# Nanobody variants against a cation transporter dimerization domain

The target is a cation transporter dimerization domain-containing protein from an uncultured *Pseudoalteromonas* species.

Target sequence: LMDKELPDEEKQSIFDIAKMHPDVHGVHGIRTRQGGKIKFIQMHLELDDDLSLIRAHNVADEVEKMIVDCFESEVDILIHLDPLSVVVKH

Starting nanobody, numbered sequentially: QVQLQESGGGLVQAGGSLRLSCAASGTSDRINIAGWYRQAPGKERELVASILPRGLTNYADSVKGRFTISRDNAKNTVYLQMNSLKPEDTAVYYCAVSLLPLPYGSDSSFYWGQGTQVTVSS

Modelled complex:
């Protein structure tokens, strides 16, 4: 399960889709793998500290929907939400 | 050097239509993902419509059924057809595109147009 990442073009699309959302200020930690017919995607979205829990949840759902729609295969996605104030410069 | 040229904005009466265009030049790379954003004075920028690599489209609830995003890959151009326009649609509209191939993870993954004013009078 660890031996195949998604193609670079698909990884770029995942990044671009997440960054399209106006409430997403940054994206990092994208990890991907192909497990049979399922694409596994993990990422961190950097959001304003000021967002309510409900709004932050909706942002994640909106991003997830767009990523799932981008792929014809089944997608298992885990989105971690990082408030900007806790994002470490890398 | 990639350049985006937006066109098609202007003044229109409520109920009217406009078609915005966004042409990418200075590159042989093709558009991967594109979006149209708008920003009215004193408001946050919002994503109005997007088109994804497989041609899937997404729309803000406020424009569903009235706006259609499309693209012409031969011309490296993205369009926004805006029908049944309302005064609330008044804003500066911006095109943003990503091109393939681009460096993964770059903060400059999207190219932005200059903005085109759309004004809908009642």
């Amino acid at each position: 399960l660890m031996d195949k990442e998604l193609p670079d073009e698909e990884k770029q699309s995942i990044f671009d889709i997440a960054k399209m959302h106006p409430d997403v200020h940054g994206v990092h930690g994208i990890r991907t793998r192909q497990g049979g017919k399922i694409k596994f995607i993990q990422m961190h979205l950097e959001l304003d500290d000021d967002l309510s829990l409900i709004r932050a949840h909706n942002v994640a759902d909106e991003v997830e929907k767009m990523i799932v729609d981008c792929f014809e295969s089944e997608v298992d996605i885990l989105i971690h939400l990082d408030p900007l104030s806790v994002v470490v410069k890398h | 050097q990639v350049q985006l040229q937006e066109s098609g904005g202007g003044l229109v009466q409520a109920g009217g239509s406009l078609r915005l265009s966004c042409a990418a030049s200075g590159t042989s790379d093709r558009i991967n993902i594109a979006g149209w954003y708008r920003q009215a004075p004193g408001k946050e920028r919002e994503l109005v419509a997007s088109i994804l690599p497989r041609g899937l489209t997404n729309y803000a609830d406020s424009v569903k059924g009235r706006f259609t995003i499309s693209r012409d890959n031969a011309k490296n151009t993205v369009y926004l057809q805006m029908n049944s326009l309302k005064p609330e649609d008044t804003a500066v509209y911006y095109c943003a595109v990503s091109l393939l191939p681009l460096p993964y993870g770059s903060d400059s993954s999207f190219y932005w147009g200059q903005g085109t004013q759309v004004t809908v009078s009642s």

All structures and binding effects described here are computed predictions, not measurements.

## CDR2 and the target's helices

The thing to know about S50D, in CDR2, is that it greatly weakens the predicted interaction. Ser50 rests against the target's Met20, whereas the aspartate variant cannot be placed reliably. A charge beside this nonpolar side chain is probably costly to bury. The starting design remains the running best.

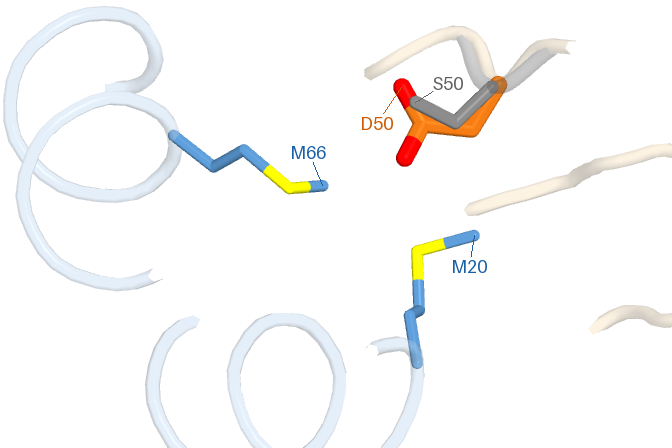
S50D laid onto the earlier pose, with the old side chain gray, the new one orange and the target's Met20 and Met66 blue. Dashes in these pictures mark polar contacts in a single prediction; a bond that most other predictions lack is treated as absent in the text.

Consider L56N, also in CDR2, which tends to leave modelled binding alone. Leu56 lies against the target's Asp69, and asparagine instead hydrogen-bonds to that residue's backbone. The bond may offset packing lost here and at the binder's Ile33 and Tyr104. The swap is not kept.

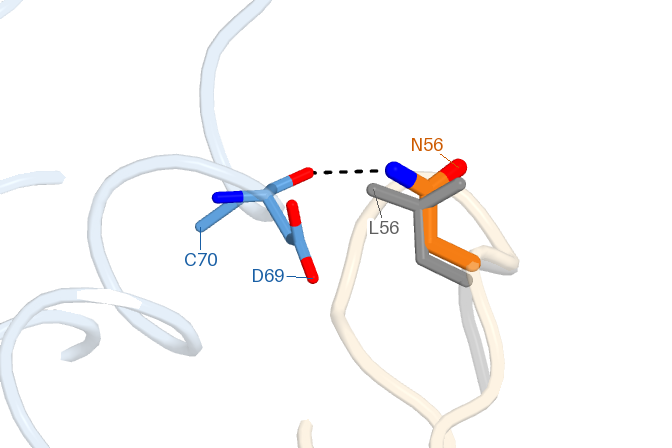
L56N beside the target's Asp69 and Cys70.

What L56P produces is tighter predicted binding. Proline keeps the contact with the target's Asp69, while the binder's Leu102 reaches the target's Gln12. Since the local contact is unchanged, the benefit may come from the ring stiffening CDR2. This variant becomes the running best.

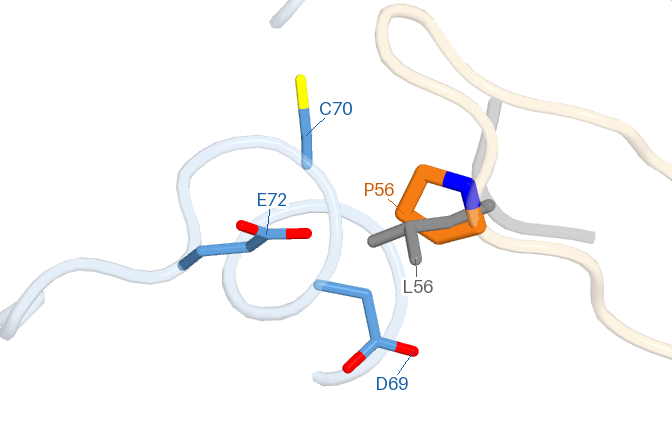
L56P with the target's Asp69, Cys70 and Glu72.

The modelled interaction between the target and the N58L variant is essentially unaffected. This CDR2 position trades a hydrogen bond to the target's Lys65 for nonpolar contact with Met66, apparently an even exchange. Asn58 stays.

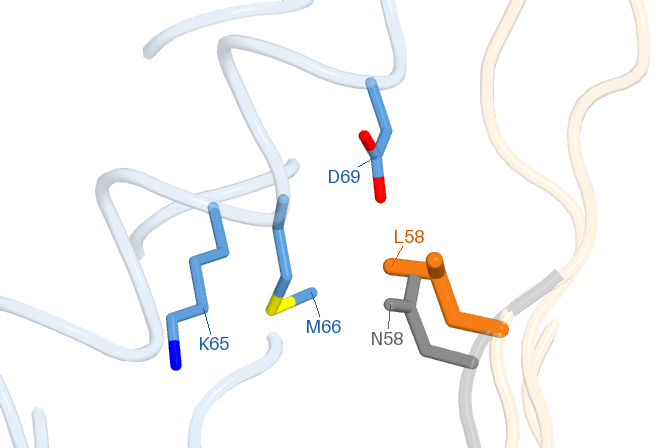
N58L near the target's Lys65, Met66 and Asp69.

The thing to know about L52V+G105S is that it hardly alters predicted binding. In CDR2, Leu52 covers the target's Ile17, Met66 and Cys70, but the shorter valine reaches only Ile17. In CDR3, serine makes a backbone hydrogen bond to the target's Gln12, which glycine merely grazes. The effects may cancel, and neither swap is kept.

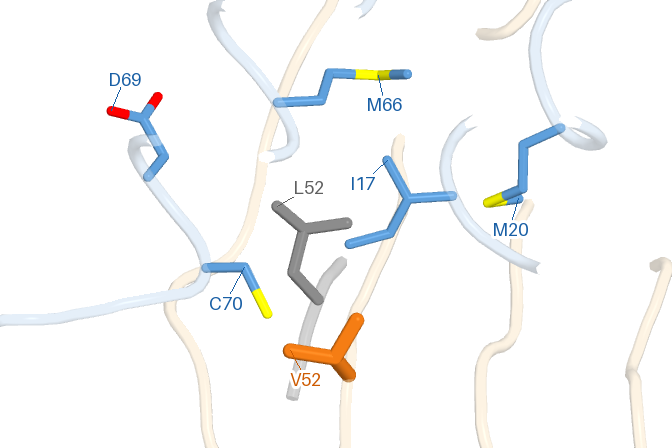
L52V facing the target's Ile17, Met20, Met66, Asp69 and Cys70.

Consider L52F, which tends to improve modelled binding. Phenylalanine retains leucine's partners and adds the target's Asp69, its broad ring plausibly covering this largely hydrophobic patch more fully. Nearby, the binder's Leu47 and Asn58 settle against the target's Met66, and Pro56 shifts toward the target's Glu72. Phe52 joins Pro56 in the running best.

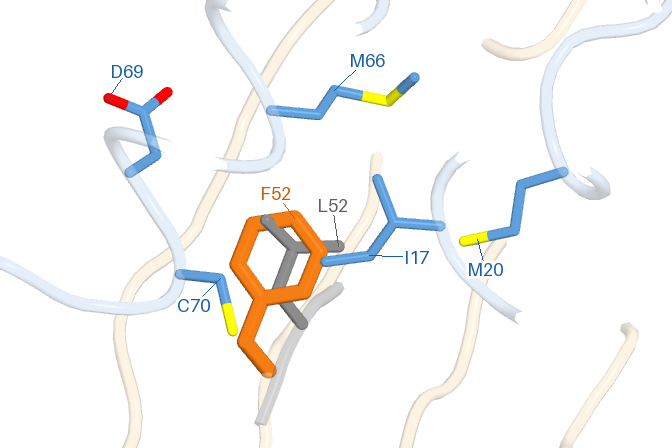
L52F facing the target's Ile17, Met20, Met66, Asp69 and Cys70.

What N58L produces in this new background is much weaker predicted binding. Asn58 now both touches the target's Met66 and hydrogen-bonds to Asp69, and with leucine no dependable pose emerges. A swap that was neutral before Phe52 may now remove a useful bond while offering little new packing. It is discarded.

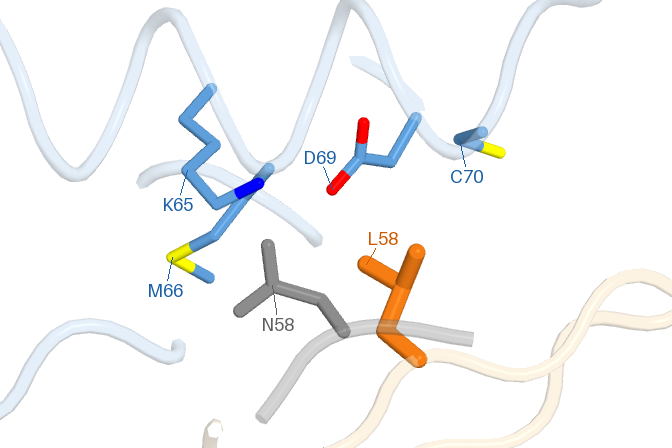
N58L among the target's Lys65, Met66, Asp69 and Cys70.

## CDR3 and the surroundings of the target's Met20

The predicted interaction with the F110N variant suffers badly. Phe110, in CDR3, lies across the target's Asp16 and Met20, while asparagine touches only Met20. The binder's Leu47 also leaves Met20, and Asn32 loses its hydrogen bond to the target's Ser13. New contacts elsewhere evidently cannot replace a large nonpolar ring, so Phe110 stays.

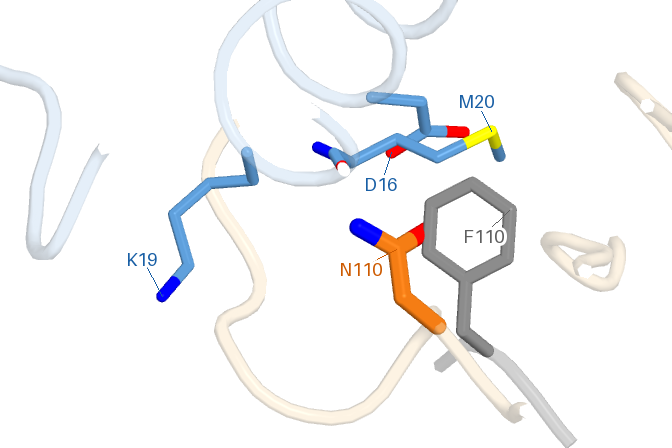
F110N beside the target's Asp16, Lys19 and Met20.

The thing to know about P103T+Y104D, both in CDR3, is that it leaves the computed interaction much as it was. Pro103 only brushes the target's Gln12 and Tyr104 leans on Lys11, while neither replacement makes a lasting contact. This stretch seems to contribute little in its present arrangement. The pair is not adopted.

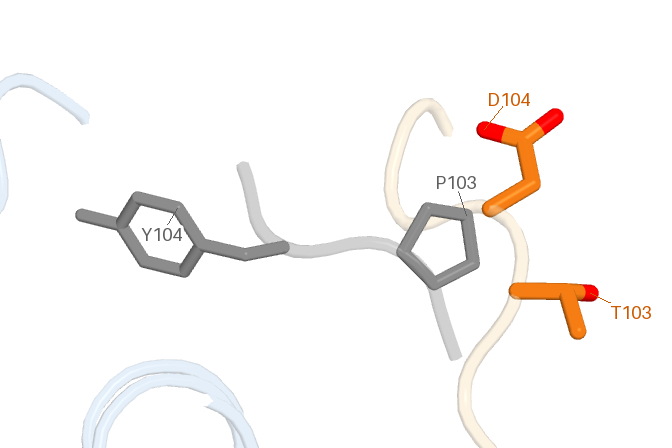
P103T+Y104D, with the old binder laid onto the new pose and no target residue near enough to draw.

Consider P56D, back in CDR2, which sharply worsens modelled binding. Pro56 sits against the target's Glu72, close to Asp69, and the aspartate variant has no reliable placement. Because neutral asparagine was tolerated here earlier, repulsion from these acidic residues is a likely cause. Proline is retained.

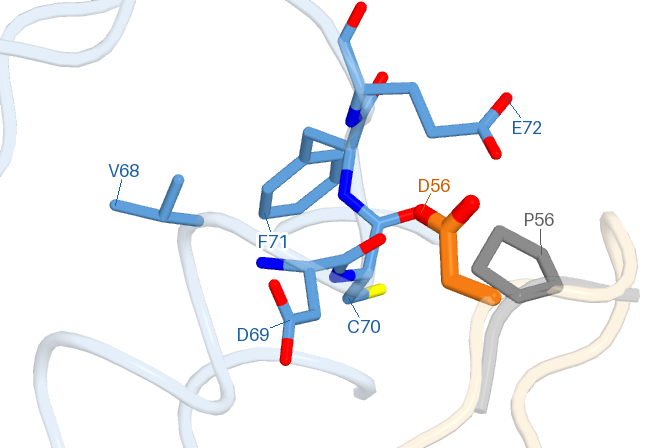
P56D laid onto the earlier pose, beside the target's Val68 through Glu72.

What P53L+S108N produces is far weaker predicted binding. Pro53, in CDR2, skims the target's Ser13 and Cys70, a touch that leucine loses. CDR3 position 108 has no stable contact before or after. The binder's Asn58 also lets go of the target's Met66 and Asp69, suggesting a disturbed CDR2, though neither swap can be blamed alone. Both are dropped.

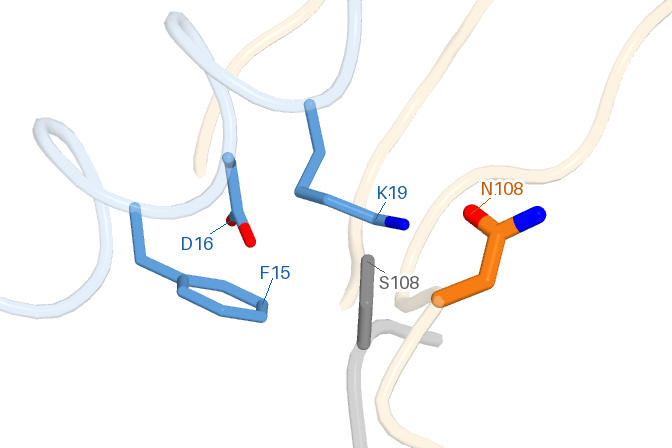
S108N near the target's Phe15, Asp16 and Lys19.

The modelled interaction with the F110Y variant suffers severely. Tyrosine adds only a hydroxyl to the ring that covers the target's Asp16 and Met20, yet no trustworthy pose is found. Taken with the asparagine result, this suggests a snug site that disfavors polar groups. Phe110 remains.

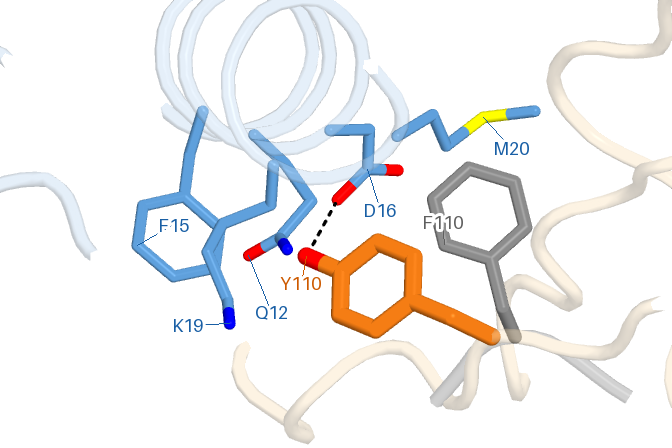
F110Y with the target's Gln12, Phe15, Asp16, Lys19 and Met20.

The thing to know about F52E is that it substantially weakens the predicted interaction. Glutamate still touches the target's Ile17 and Cys70, even hydrogen-bonding to the Cys70 backbone, but gives up Met66 and Asp69. That bond probably cannot pay for placing a charge on a hydrophobic patch beside an aspartate. The running best is unchanged.

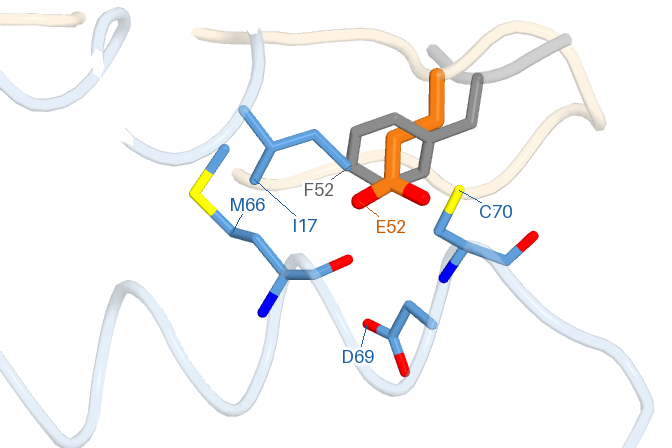
F52E facing the target's Ile17, Met66, Asp69 and Cys70.

Consider S50R, which makes computed binding much worse. Serine's contact with the target's Met20 gives way to a complex too uncertain to interpret. With both charges disfavored, position 50 appears to suit a small, neutral side chain, and serine stays.

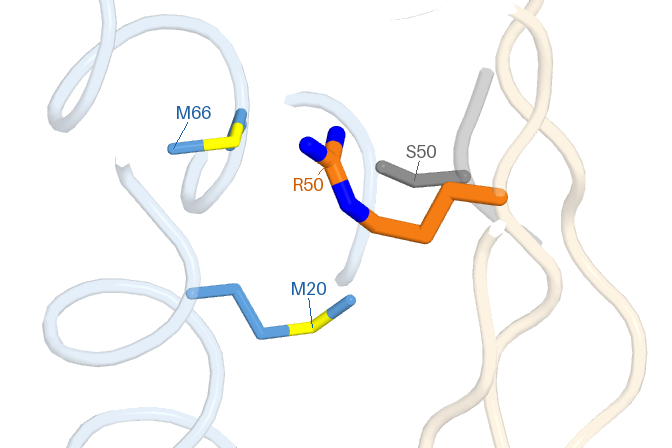
S50R laid onto the earlier pose, near the target's Met20 and Met66.

## CDR1 and the neighboring loops

What G35A+P53L produces is much weaker modelled binding. In CDR1, alanine grazes the target's Met20 just as glycine does, while Leu53 again makes no lasting contact. The binder's Phe52 loses the target's Asp69, and Asn58 loses Met66. The recurrence of P53L casts suspicion on that swap, but it is never tested alone. The pair is set aside.

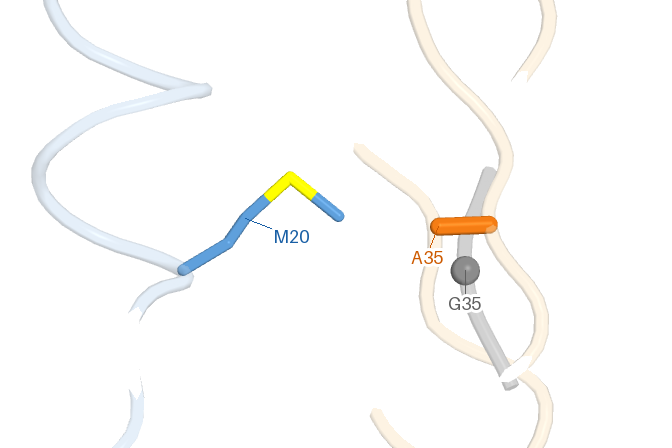
G35A next to the target's Met20.

The predicted interaction with the P53G+S98N variant suffers heavily. In CDR3, asparagine preserves serine's hydrogen bond to the target's Asp16, while Gly53 loses proline's light contacts. The binder's Asn32, Asn58 and Leu100 also lose partners. Flexible glycine may loosen CDR2, although the longer Asn98 could contribute too. Neither is carried forward.

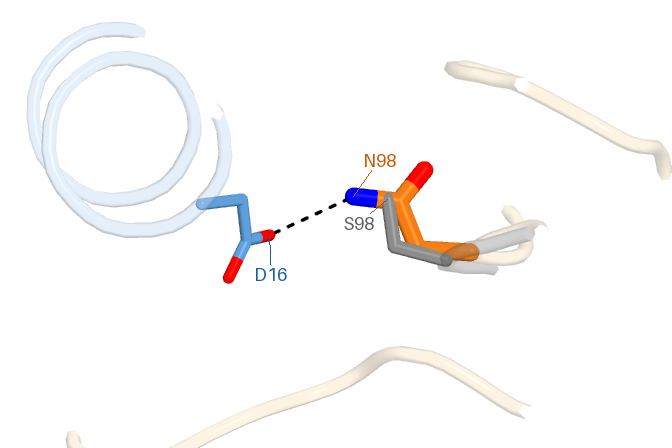
S98N beside the target's Asp16.

The thing to know about N32H, in CDR1, is that it strengthens the predicted interaction. Histidine keeps asparagine's hydrogen bond to the target's Ser13 and adds packing against Glu9, while the binder's Pro56 gains the target's Cys70. A ring that can both bond and cover surface seems well suited to this polar stretch of helix. His32 enters the running best.

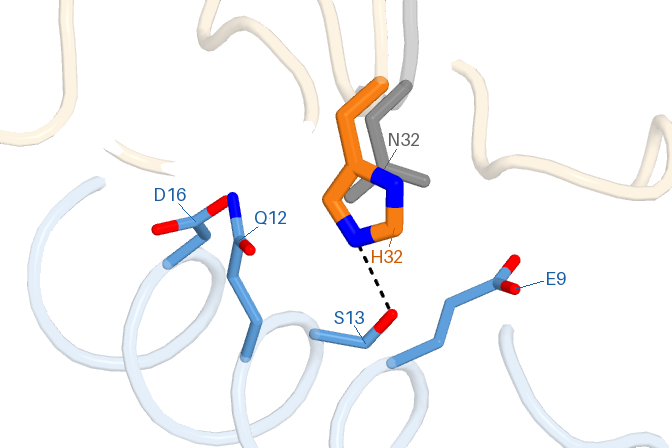
N32H with the target's Glu9, Gln12, Ser13 and Asp16.

Consider L100S+G105F, in CDR3, which tends to improve modelled binding. Neither original residue holds a steady contact at this step. Ser100 only brushes the target's Gln12, but Phe105 nestles against Lys11, Gln12, Phe15 and Ile30, much the same surface that the binder's Tyr104 covered at the start. The binder's Ser106 and Ser108 also make new contacts. The ring is the likelier contributor, although the swaps are not separated, and both join the running best.

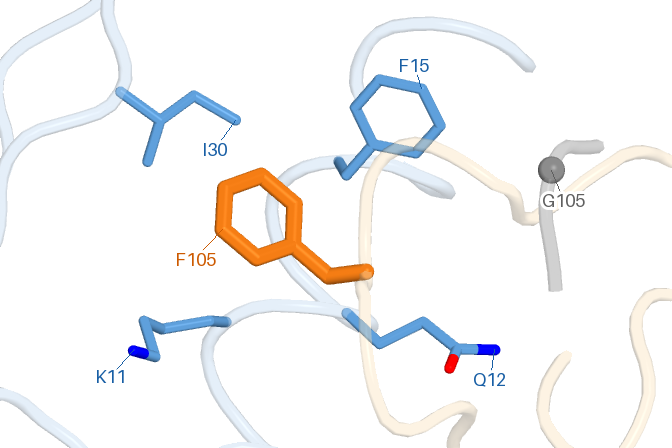
G105F against the target's Lys11, Gln12, Phe15 and Ile30, with the old binder laid onto the new pose.

What F52V produces is far weaker predicted binding. Valine reaches the target's Ile17 and Cys70 but not Met66 or Asp69, and the binder's Asn58 also loses Met66. Valine was tolerated in place of leucine when paired with G105S, but it seems too small to stand in for the ring. Phe52 is kept.

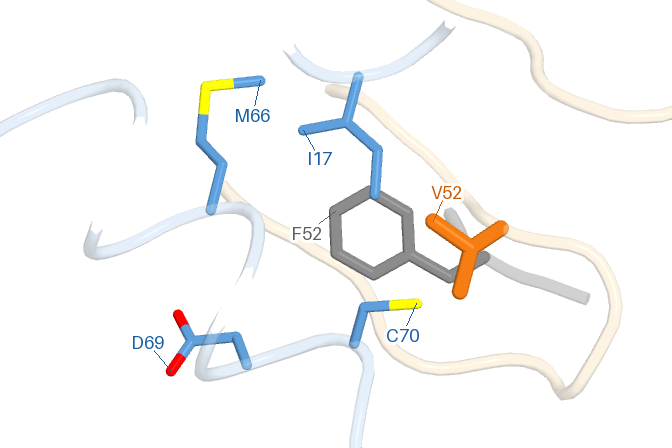
F52V facing the target's Ile17, Met66, Asp69 and Cys70.

## What the target asks of a binder

The best design overall carries N32H+L52F+L56P+L100S+G105F. It has a confidently modelled interface and is predicted to bind far better than the starting nanobody.

Final sequence: QVQLQESGGGLVQAGGSLRLSCAASGTSDRIHIAGWYRQAPGKERELVASIFPRGPTNYADSVKGRFTISRDNAKNTVYLQMNSLKPEDTAVYYCAVSLSPLPYFSDSSFYWGQGTQVTVSS

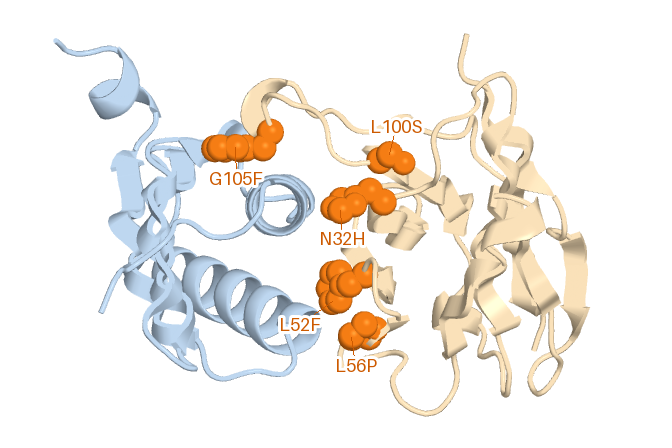
The final complex, with the target pale blue, the binder pale orange and the side chains that differ from the start as orange spheres.

The predictions favor phenylalanine at binder position 52, over the target's Ile17, Met66 and Cys70, and at 110, over Asp16 and Met20. They also support one at 105, against the target's Phe15 and Ile30, though only as tested with Ser100. Around the target's Met20, the binder's Ile33, Leu47 and small, neutral Ser50 supply packing, and Tyr37 bonds to the backbone.

Among polar contacts, the favored design pairs the binder's His32 with the target's Ser13, Asn58 with Asp69, and Ser98 with Asp16. Proline is preferred at binder position 56 and, on less direct evidence, at 53.

The predictions argue against either charge at position 50, acidic side chains at 52 or 56, shrinking Phe52, making position 110 more polar, and replacing Asn58 with leucine once Phe52 is present.